A tyrosine in a loop of the target, a zinc finger CGNR domain-containing protein from Pseudonocardiaceae, was the most distinctive residue of the site. It began a run of aromatic and aliphatic residues that faced a 72-residue, three-helix minibinder.

Target sequence: MRDRIPPLPSRDPPAANAAIEQGAQYFLWIAGDPVVDFVNTVRLRHRGGVELLRVPADLDAWLATTFGTTSRRSTQGDLATARSLREAVDLCLLAAAGHATVVPNALAHLNQHMEQAPLVWNGECFTRAPAATAAQALSRLAADAATLLEHRAHHIRLCDGPDCSLRLVDASRARPRRWCSMAACGNRTKAHRRRGRATQPGTG

Starting binder sequence: DDEENRAMMQEMLNTVRNAAPVARAAIAAGGEEAASAAVALELMQRIERILEDGFASGDSDNSEALQLLQSL

This is the structural model for those sequences.
Amino acid sequence: MRDRIPPLPSRDPPAANAAIEQGAQYFLWIAGDPVVDFVNTVRLRHRGGVELLRVPADLDAWLATTFGTTSRRSTQGDLATARSLREAVDLCLLAAAGHATVVPNALAHLNQHMEQAPLVWNGECFTRAPAATAAQALSRLAADAATLLEHRAHHIRLCDGPDCSLRLVDASRARPRRWCSMAACGNRTKAHRRRGRATQPGTG
Amino acid sequence: DDEENRAMMQEMLNTVRNAAPVARAAIAAGGEEAASAAVALELMQRIERILEDGFASGDSDNSEALQLLQSL
């Protein structure tokens, strides 16, 4: 296997061009784990990438949807941190999926974000403070990424279609590749899933 | 299997429901993205109808919805 350890990407993907502008404009929440949904905020990575976290408001919206947080005040610094963490996580997902070797500085970057939310007493029990800031939400993502990599690395897949770059978690025991051959293009994906469904027993 | 297909259908439904307010905001802002946001919103609404009809009928064939979703 050729050892490819890509650098952390710049914020200006060079070929995220006109074809990408016709699609790949919206967040997808279909990867099976929020950490992987986070990595997929760059769409079409196989074509240089389309950055969906373009301004701090995009990060606020993603975090609010994912965690229900009310923090809407991400800074440009928070956005830069989020993008850097995301790419470090992606490098670790690539290694877990067998498509690269571990990049030590990506792992170190991930580890630097694993601060725990403070413990609070609410009058009845101890709990963790909800993430009130982007930094706290990103620490939550880093911790969740560590859990995913520690316990479910073998479920991490890259879509193997020629026009698909989504990362995904495939937890199915009966179907270890939830997306692989079907996500390459709409027609192929549609054909494969339609045939699989049409032959399912017990529809009666 | 059907449970996995229905779980994916729910994820797709959540995706379009999360994306629609973004498209509506882009339309309301009126900038360069407003026209493409309007087209995307129509696709999201179509995807939502397909998925809701599938849930109502017990049909777990989500292939059309998935194809449309990936074009967003």

All structures, and all verdicts on whether binding rose, fell or held steady, were computed rather than measured. In the starting model, that tyrosine, target Tyr26, was surrounded by binder Ala19, Val22, Ala23, Ala40, Met44 and Leu72. Each mutant was made from and compared with the template, meaning the best design up to that point.

## Mutant 1: p.Leu69Asp

Predicted affinity decreased sharply with p.Leu69Asp. In the template, binder Leu69 on helix 3 rested against target Leu28 and Ile30, whereas the mutant could not be placed reliably on the target. Aspartate is shorter than leucine and costly to withdraw from water, so it probably suited these two nonpolar neighbours badly. The starting design remained the template.

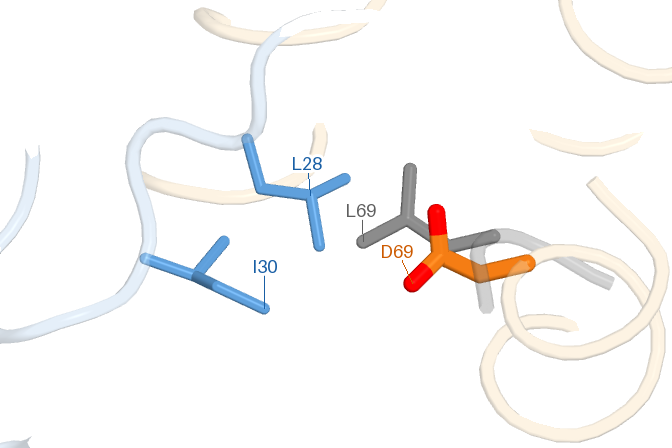
The p.Leu69Asp mutant is laid onto the template's pose, with the old side chain in gray, the new one in orange and target Leu28 and Ile30 in blue. The close-ups each come from a single predicted structure, whose polar contacts are dashed; the text follows the consensus of the predictions, so the two can differ.

## Mutant 2: p.Leu66Pro

The p.Leu66Pro mutation was predicted to impair binding severely and was dropped. Binder Leu66, also on helix 3, had leaned on target Trp179, and with proline no dependable arrangement of the complex emerged. Proline lacks the backbone amide hydrogen that helical hydrogen bonding needs, so it may have distorted the helix as well as removing nonpolar surface.

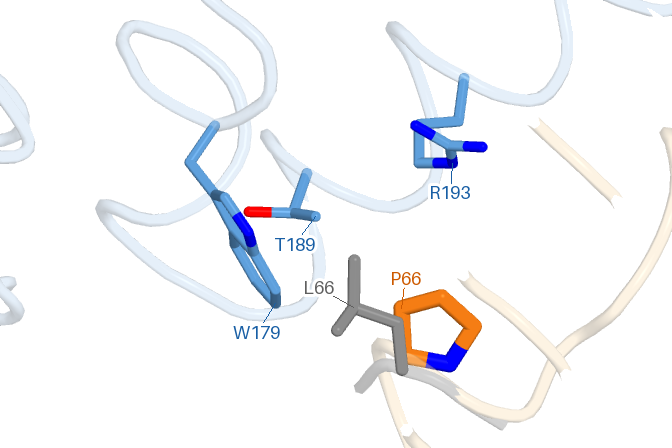
The p.Leu66Pro mutant is overlaid on the template's pose beside target Trp179, Thr189 and Arg193.

## Mutant 3: p.Asp61Tyr

With p.Asp61Tyr, computed binding went down steeply, and the template was kept. Binder Asp61 sat in a loop and had no consistent partner on the target, yet the mutant's placement became uncertain. The contacts did not explain this loss, although an effect on the loop's shape or the binder's charge was conceivable.

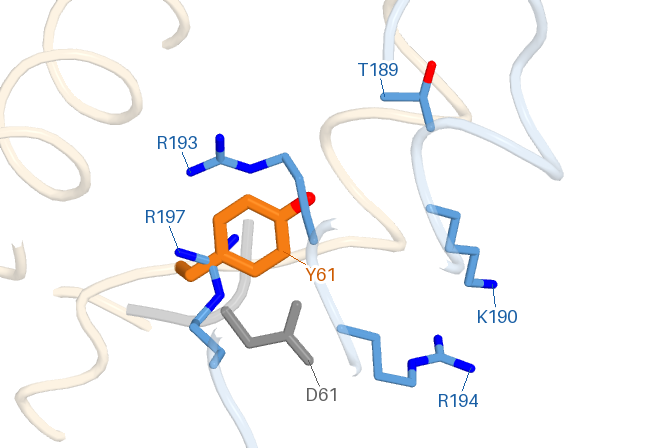
The p.Asp61Tyr mutant is superimposed on the template's pose, with target Lys190, Arg193, Arg194 and Arg197 drawn.

## Mutant 4: p.Leu72Ala

The p.Leu72Ala mutant was a far poorer predicted binder and was set aside. Leu72, the binder's last residue, had formed backbone-to-backbone hydrogen bonds with target Gln25 and Tyr26 while lying against the tyrosine. The alanine version gave no trustworthy binding mode. Since alanine offers the same backbone groups, the leucine side chain was probably what held this end of the chain in place.

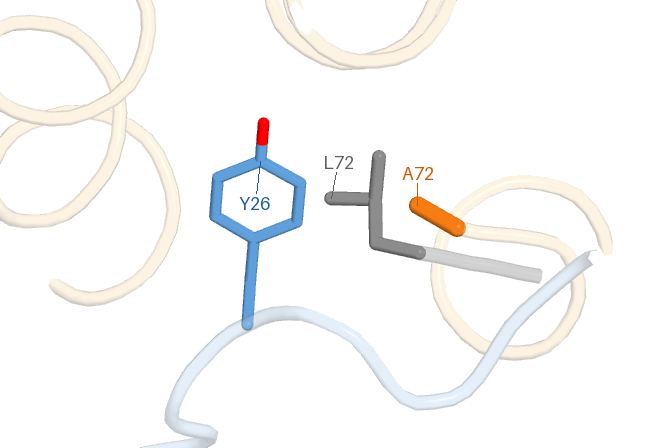
The p.Leu72Ala mutant is laid onto the template's pose next to target Tyr26.

## Mutant 5: p.Leu66Phe

Predicted affinity increased with p.Leu66Phe. Where the binder's leucine had touched only target Trp179, phenylalanine reached both Trp179 and Ile30, and the binder shifted on the target. The larger, flat ring appeared to span nonpolar surfaces that leucine could not, while remaining compatible with a helix, unlike proline. This mutant became the template.

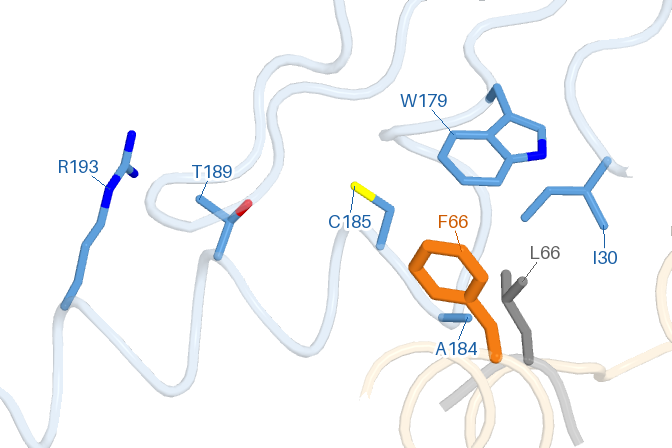
The p.Leu66Phe mutation is shown with target Ile30, Trp179, Ala184 and Cys185.

## Mutant 6: p.Val22Met

The p.Val22Met mutation was predicted to diminish binding and was not kept. Binder Val22 on helix 1 had sat against target Tyr26, but methionine met target Phe27, Trp29 and Ala61 instead. The binder moved, its Ala19 lost touch with target Tyr26, and its Leu72 lost a backbone hydrogen bond that the template made to target Ala24. The longer side chain seemed to gain its new contacts at the expense of the fit around the tyrosine.

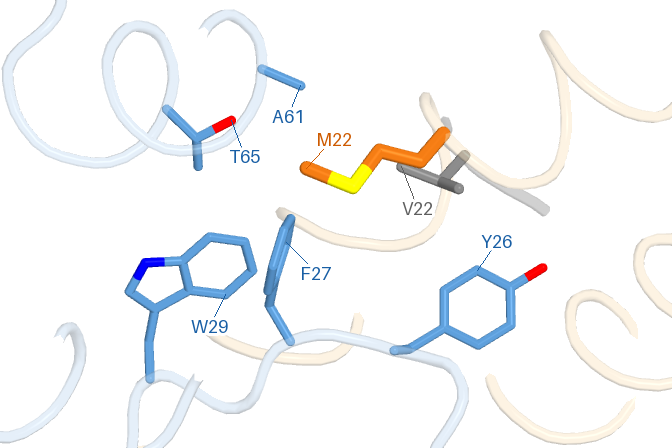
The p.Val22Met mutation appears among target Tyr26, Phe27, Trp29, Ala61 and Thr65.

## Mutant 7: p.Thr15Phe

Computed binding went down heavily with p.Thr15Phe, leaving the template unchanged. Binder Thr15 on helix 1 had nestled against target Leu28 and Trp29 and hydrogen-bonded to the Trp29 backbone. No convincing complex was obtained for the mutant. Phenylalanine has no hydroxyl to make that bond, and its ring was probably too bulky for a position so close to the target's main chain.

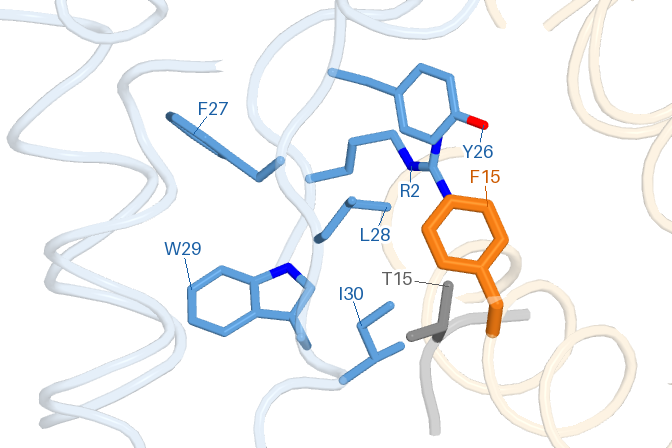
The p.Thr15Phe mutation is drawn with target Tyr26, Phe27, Leu28, Trp29 and Ile30.

## Mutant 8: p.Glu4Phe

The p.Glu4Phe mutant was a poorer predicted binder and was not carried forward. Binder Glu4, early in helix 1, had formed a salt bridge with target Arg177 while lying near the like charge of target Asp170. Phenylalanine contacted target Ser172 instead, the binder shifted, and the salt bridge from binder Glu11 to target Arg177 also disappeared. Any relief from repulsion apparently did not make up for placing a nonpolar ring in this polar patch.

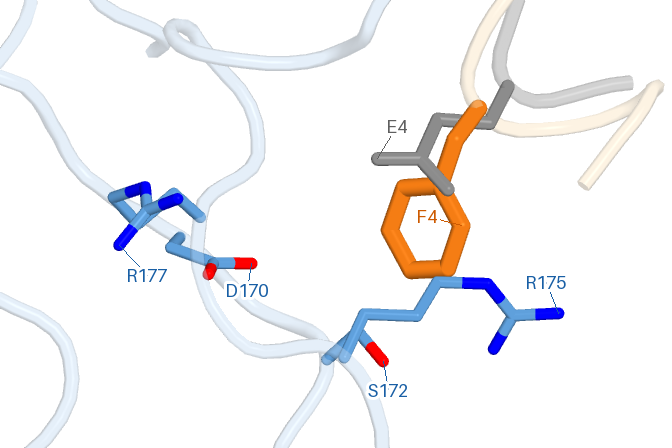
The p.Glu4Phe mutation is shown near target Asp170, Ser172, Arg175 and Arg177.

## Mutant 9: p.Phe66Val

Predicted affinity decreased greatly with p.Phe66Val, so phenylalanine stayed. Binder Phe66 had bridged target Ile30 and Trp179, whereas valine made no lasting contact with the target. Valine is nonpolar too, but it is short and its branching is less favourable in a helix. Together with the leucine and proline results, this suggested that the position needed both reach and a well-formed helix.

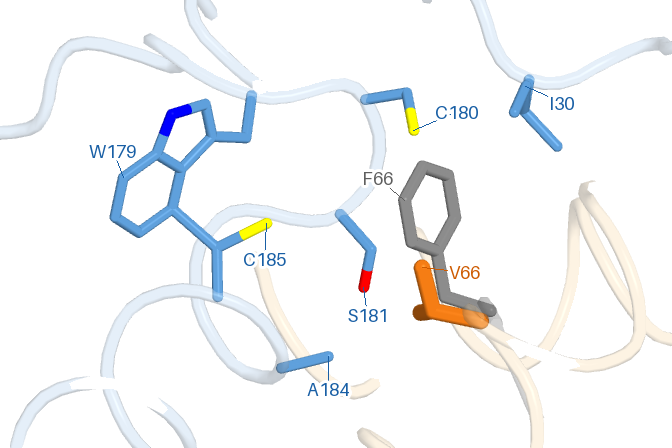
The p.Phe66Val mutation is pictured with target Ile30, Trp179, Ala184 and Cys185.

## Mutant 10: p.Ala19Asn

The p.Ala19Asn mutation was predicted to improve binding. Binder Ala19 on helix 1 had simply touched target Tyr26. Asparagine preserved that contact and added a hydrogen bond to the backbone of target Phe27. Loops often leave main-chain groups without partners, and the short amide probably had the right length to satisfy one without crowding the tyrosine. The template now carried p.Ala19Asn + p.Leu66Phe.

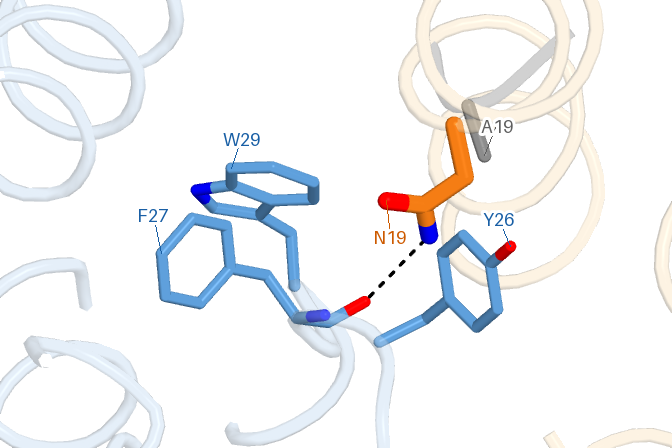
The p.Ala19Asn mutation is shown beside target Tyr26, Phe27 and Trp29.

## Mutant 11: p.Gln67Tyr

With p.Gln67Tyr, computed binding went down, and the glutamine was retained. Binder Gln67 on helix 3 had only grazed target Asn187, Arg188 and Ala191, while tyrosine settled against Arg188. Aromatic rings often pair well with arginine, so the contacts offered no clear reason for the decline.

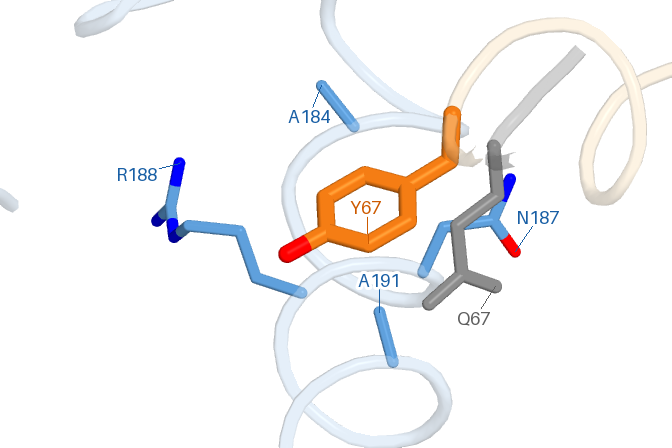
The p.Gln67Tyr mutation appears with target Ala184, Asn187, Arg188 and Ala191.

## Mutant 12: p.Glu11Arg

The p.Glu11Arg mutation was predicted to boost binding. Binder Glu11 on helix 1 had lain against target Ile30 and formed a salt bridge with target Arg177. Arginine gave up that bridge, hydrogen-bonded to the backbone of target Ile30 and contacted both Ile30 and Gly32. As the binder shifted, its Met8 left target Trp179, and its Thr15 lost nonpolar contact with target Trp29.

Arginine combines a long aliphatic stem with a tip rich in hydrogen-bond donors, and its closer hold on the loop plausibly outweighed those losses. The template became p.Glu11Arg + p.Ala19Asn + p.Leu66Phe.

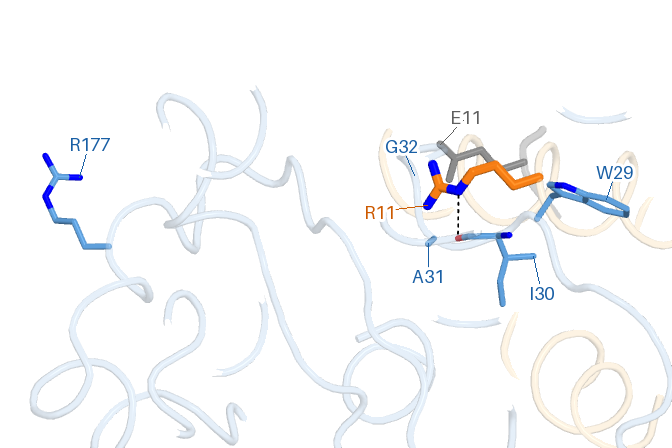
The p.Glu11Arg mutation is drawn with target Trp29, Ile30, Ala31, Gly32 and Arg177.

## Mutant 13: p.Asp1Glu

Predicted affinity was essentially unchanged by p.Asp1Glu, which was not adopted. The binder's first residue had brushed target Ser172 as aspartate and found no regular partner as glutamate. Although the binder's placement changed, a swap that preserved charge at a loosely engaged chain end probably mattered little.

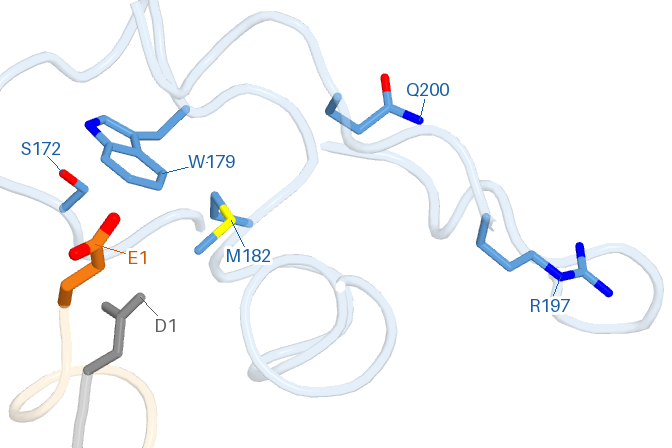
The p.Asp1Glu mutation is shown with target Ser172, Trp179, Met182, Arg197 and Gln200.

## Mutant 14: p.Ser71Asp

Computed binding stayed about level with p.Ser71Asp, and the template stood. At this position on binder helix 3, serine and aspartate alike only skimmed target Gly23 and Ala24. The binder shifted and its Met8 regained contact with target Trp179, without evident benefit. The added charge was probably tolerated because it remained largely in water.

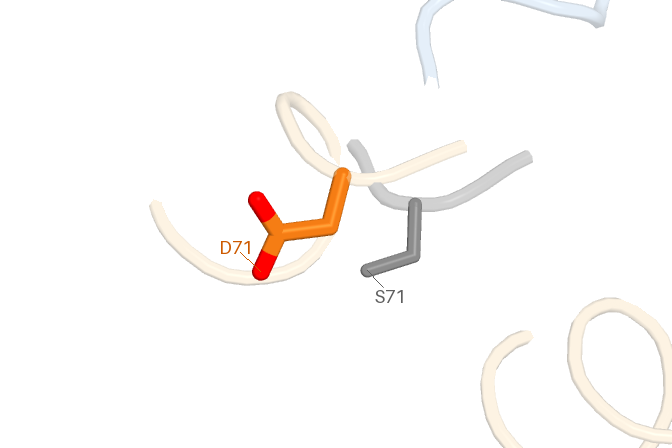
The p.Ser71Asp mutation is shown with no target residue near enough to be drawn.

## Mutant 15: p.Ser71His

The p.Ser71His mutant was about as good a predicted binder as the template and did not replace it. Histidine made glancing contact with target Gln22 and Gly23, much as serine had with Gly23 and Ala24. Similar results for small, acidic and aromatic side chains suggested that this binder position contributed little.

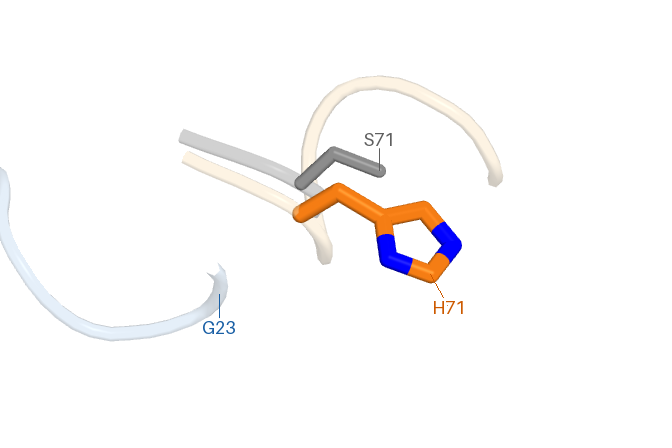
The p.Ser71His mutation is pictured next to target Gly23.

## The final design

The best design of the series carried p.Glu11Arg + p.Ala19Asn + p.Leu66Phe. It was a far better predicted binder than the starting design, and its interface was modelled with confidence.

Final binder sequence: DDEENRAMMQRMLNTVRNNAPVARAAIAAGGEEAASAAVALELMQRIERILEDGFASGDSDNSEAFQLLQSL

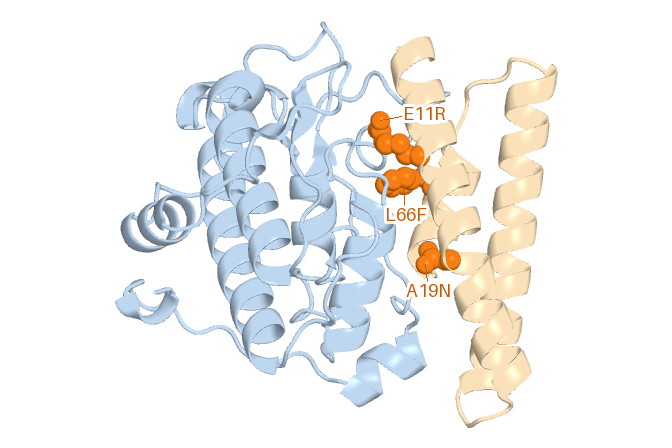
The whole final complex is shown with the target in pale blue, the binder in pale orange and the side chains that differ from the start as orange spheres.

## What the predictions favoured

The predictions favoured a binder that covered the nonpolar side chains of the target loop from Gln25 to Gly32 while hydrogen-bonding to its backbone. Binder helix 1 supplied polar side chains of suitable length: Arg11 bonded to target Ile30, Thr15 to target Trp29 and Asn19 to target Phe27. Binder Asn19, Val22, Ala23, Ala40, Met44 and Leu72 enclosed target Tyr26, with compact valine preferred to methionine at position 22 and leucine to alanine at position 72.

On binder helix 3, the models favoured substantial nonpolar side chains at positions 66 and 69. Leu69 covered target Leu28 and Ile30, while Phe66 lay against target Ile30 and, in the final complex, Cys159.

The changes to avoid in the binder were a negative charge at position 69, proline or valine at 66, a shortened side chain at 72, and an aromatic ring at 15 or 61. Aromatic replacements at 4 and 67 and methionine at 22 carried smaller predicted penalties, even though each made new contacts. Binder positions 1 and 71 accepted the substitutions tried, with little change in predicted binding.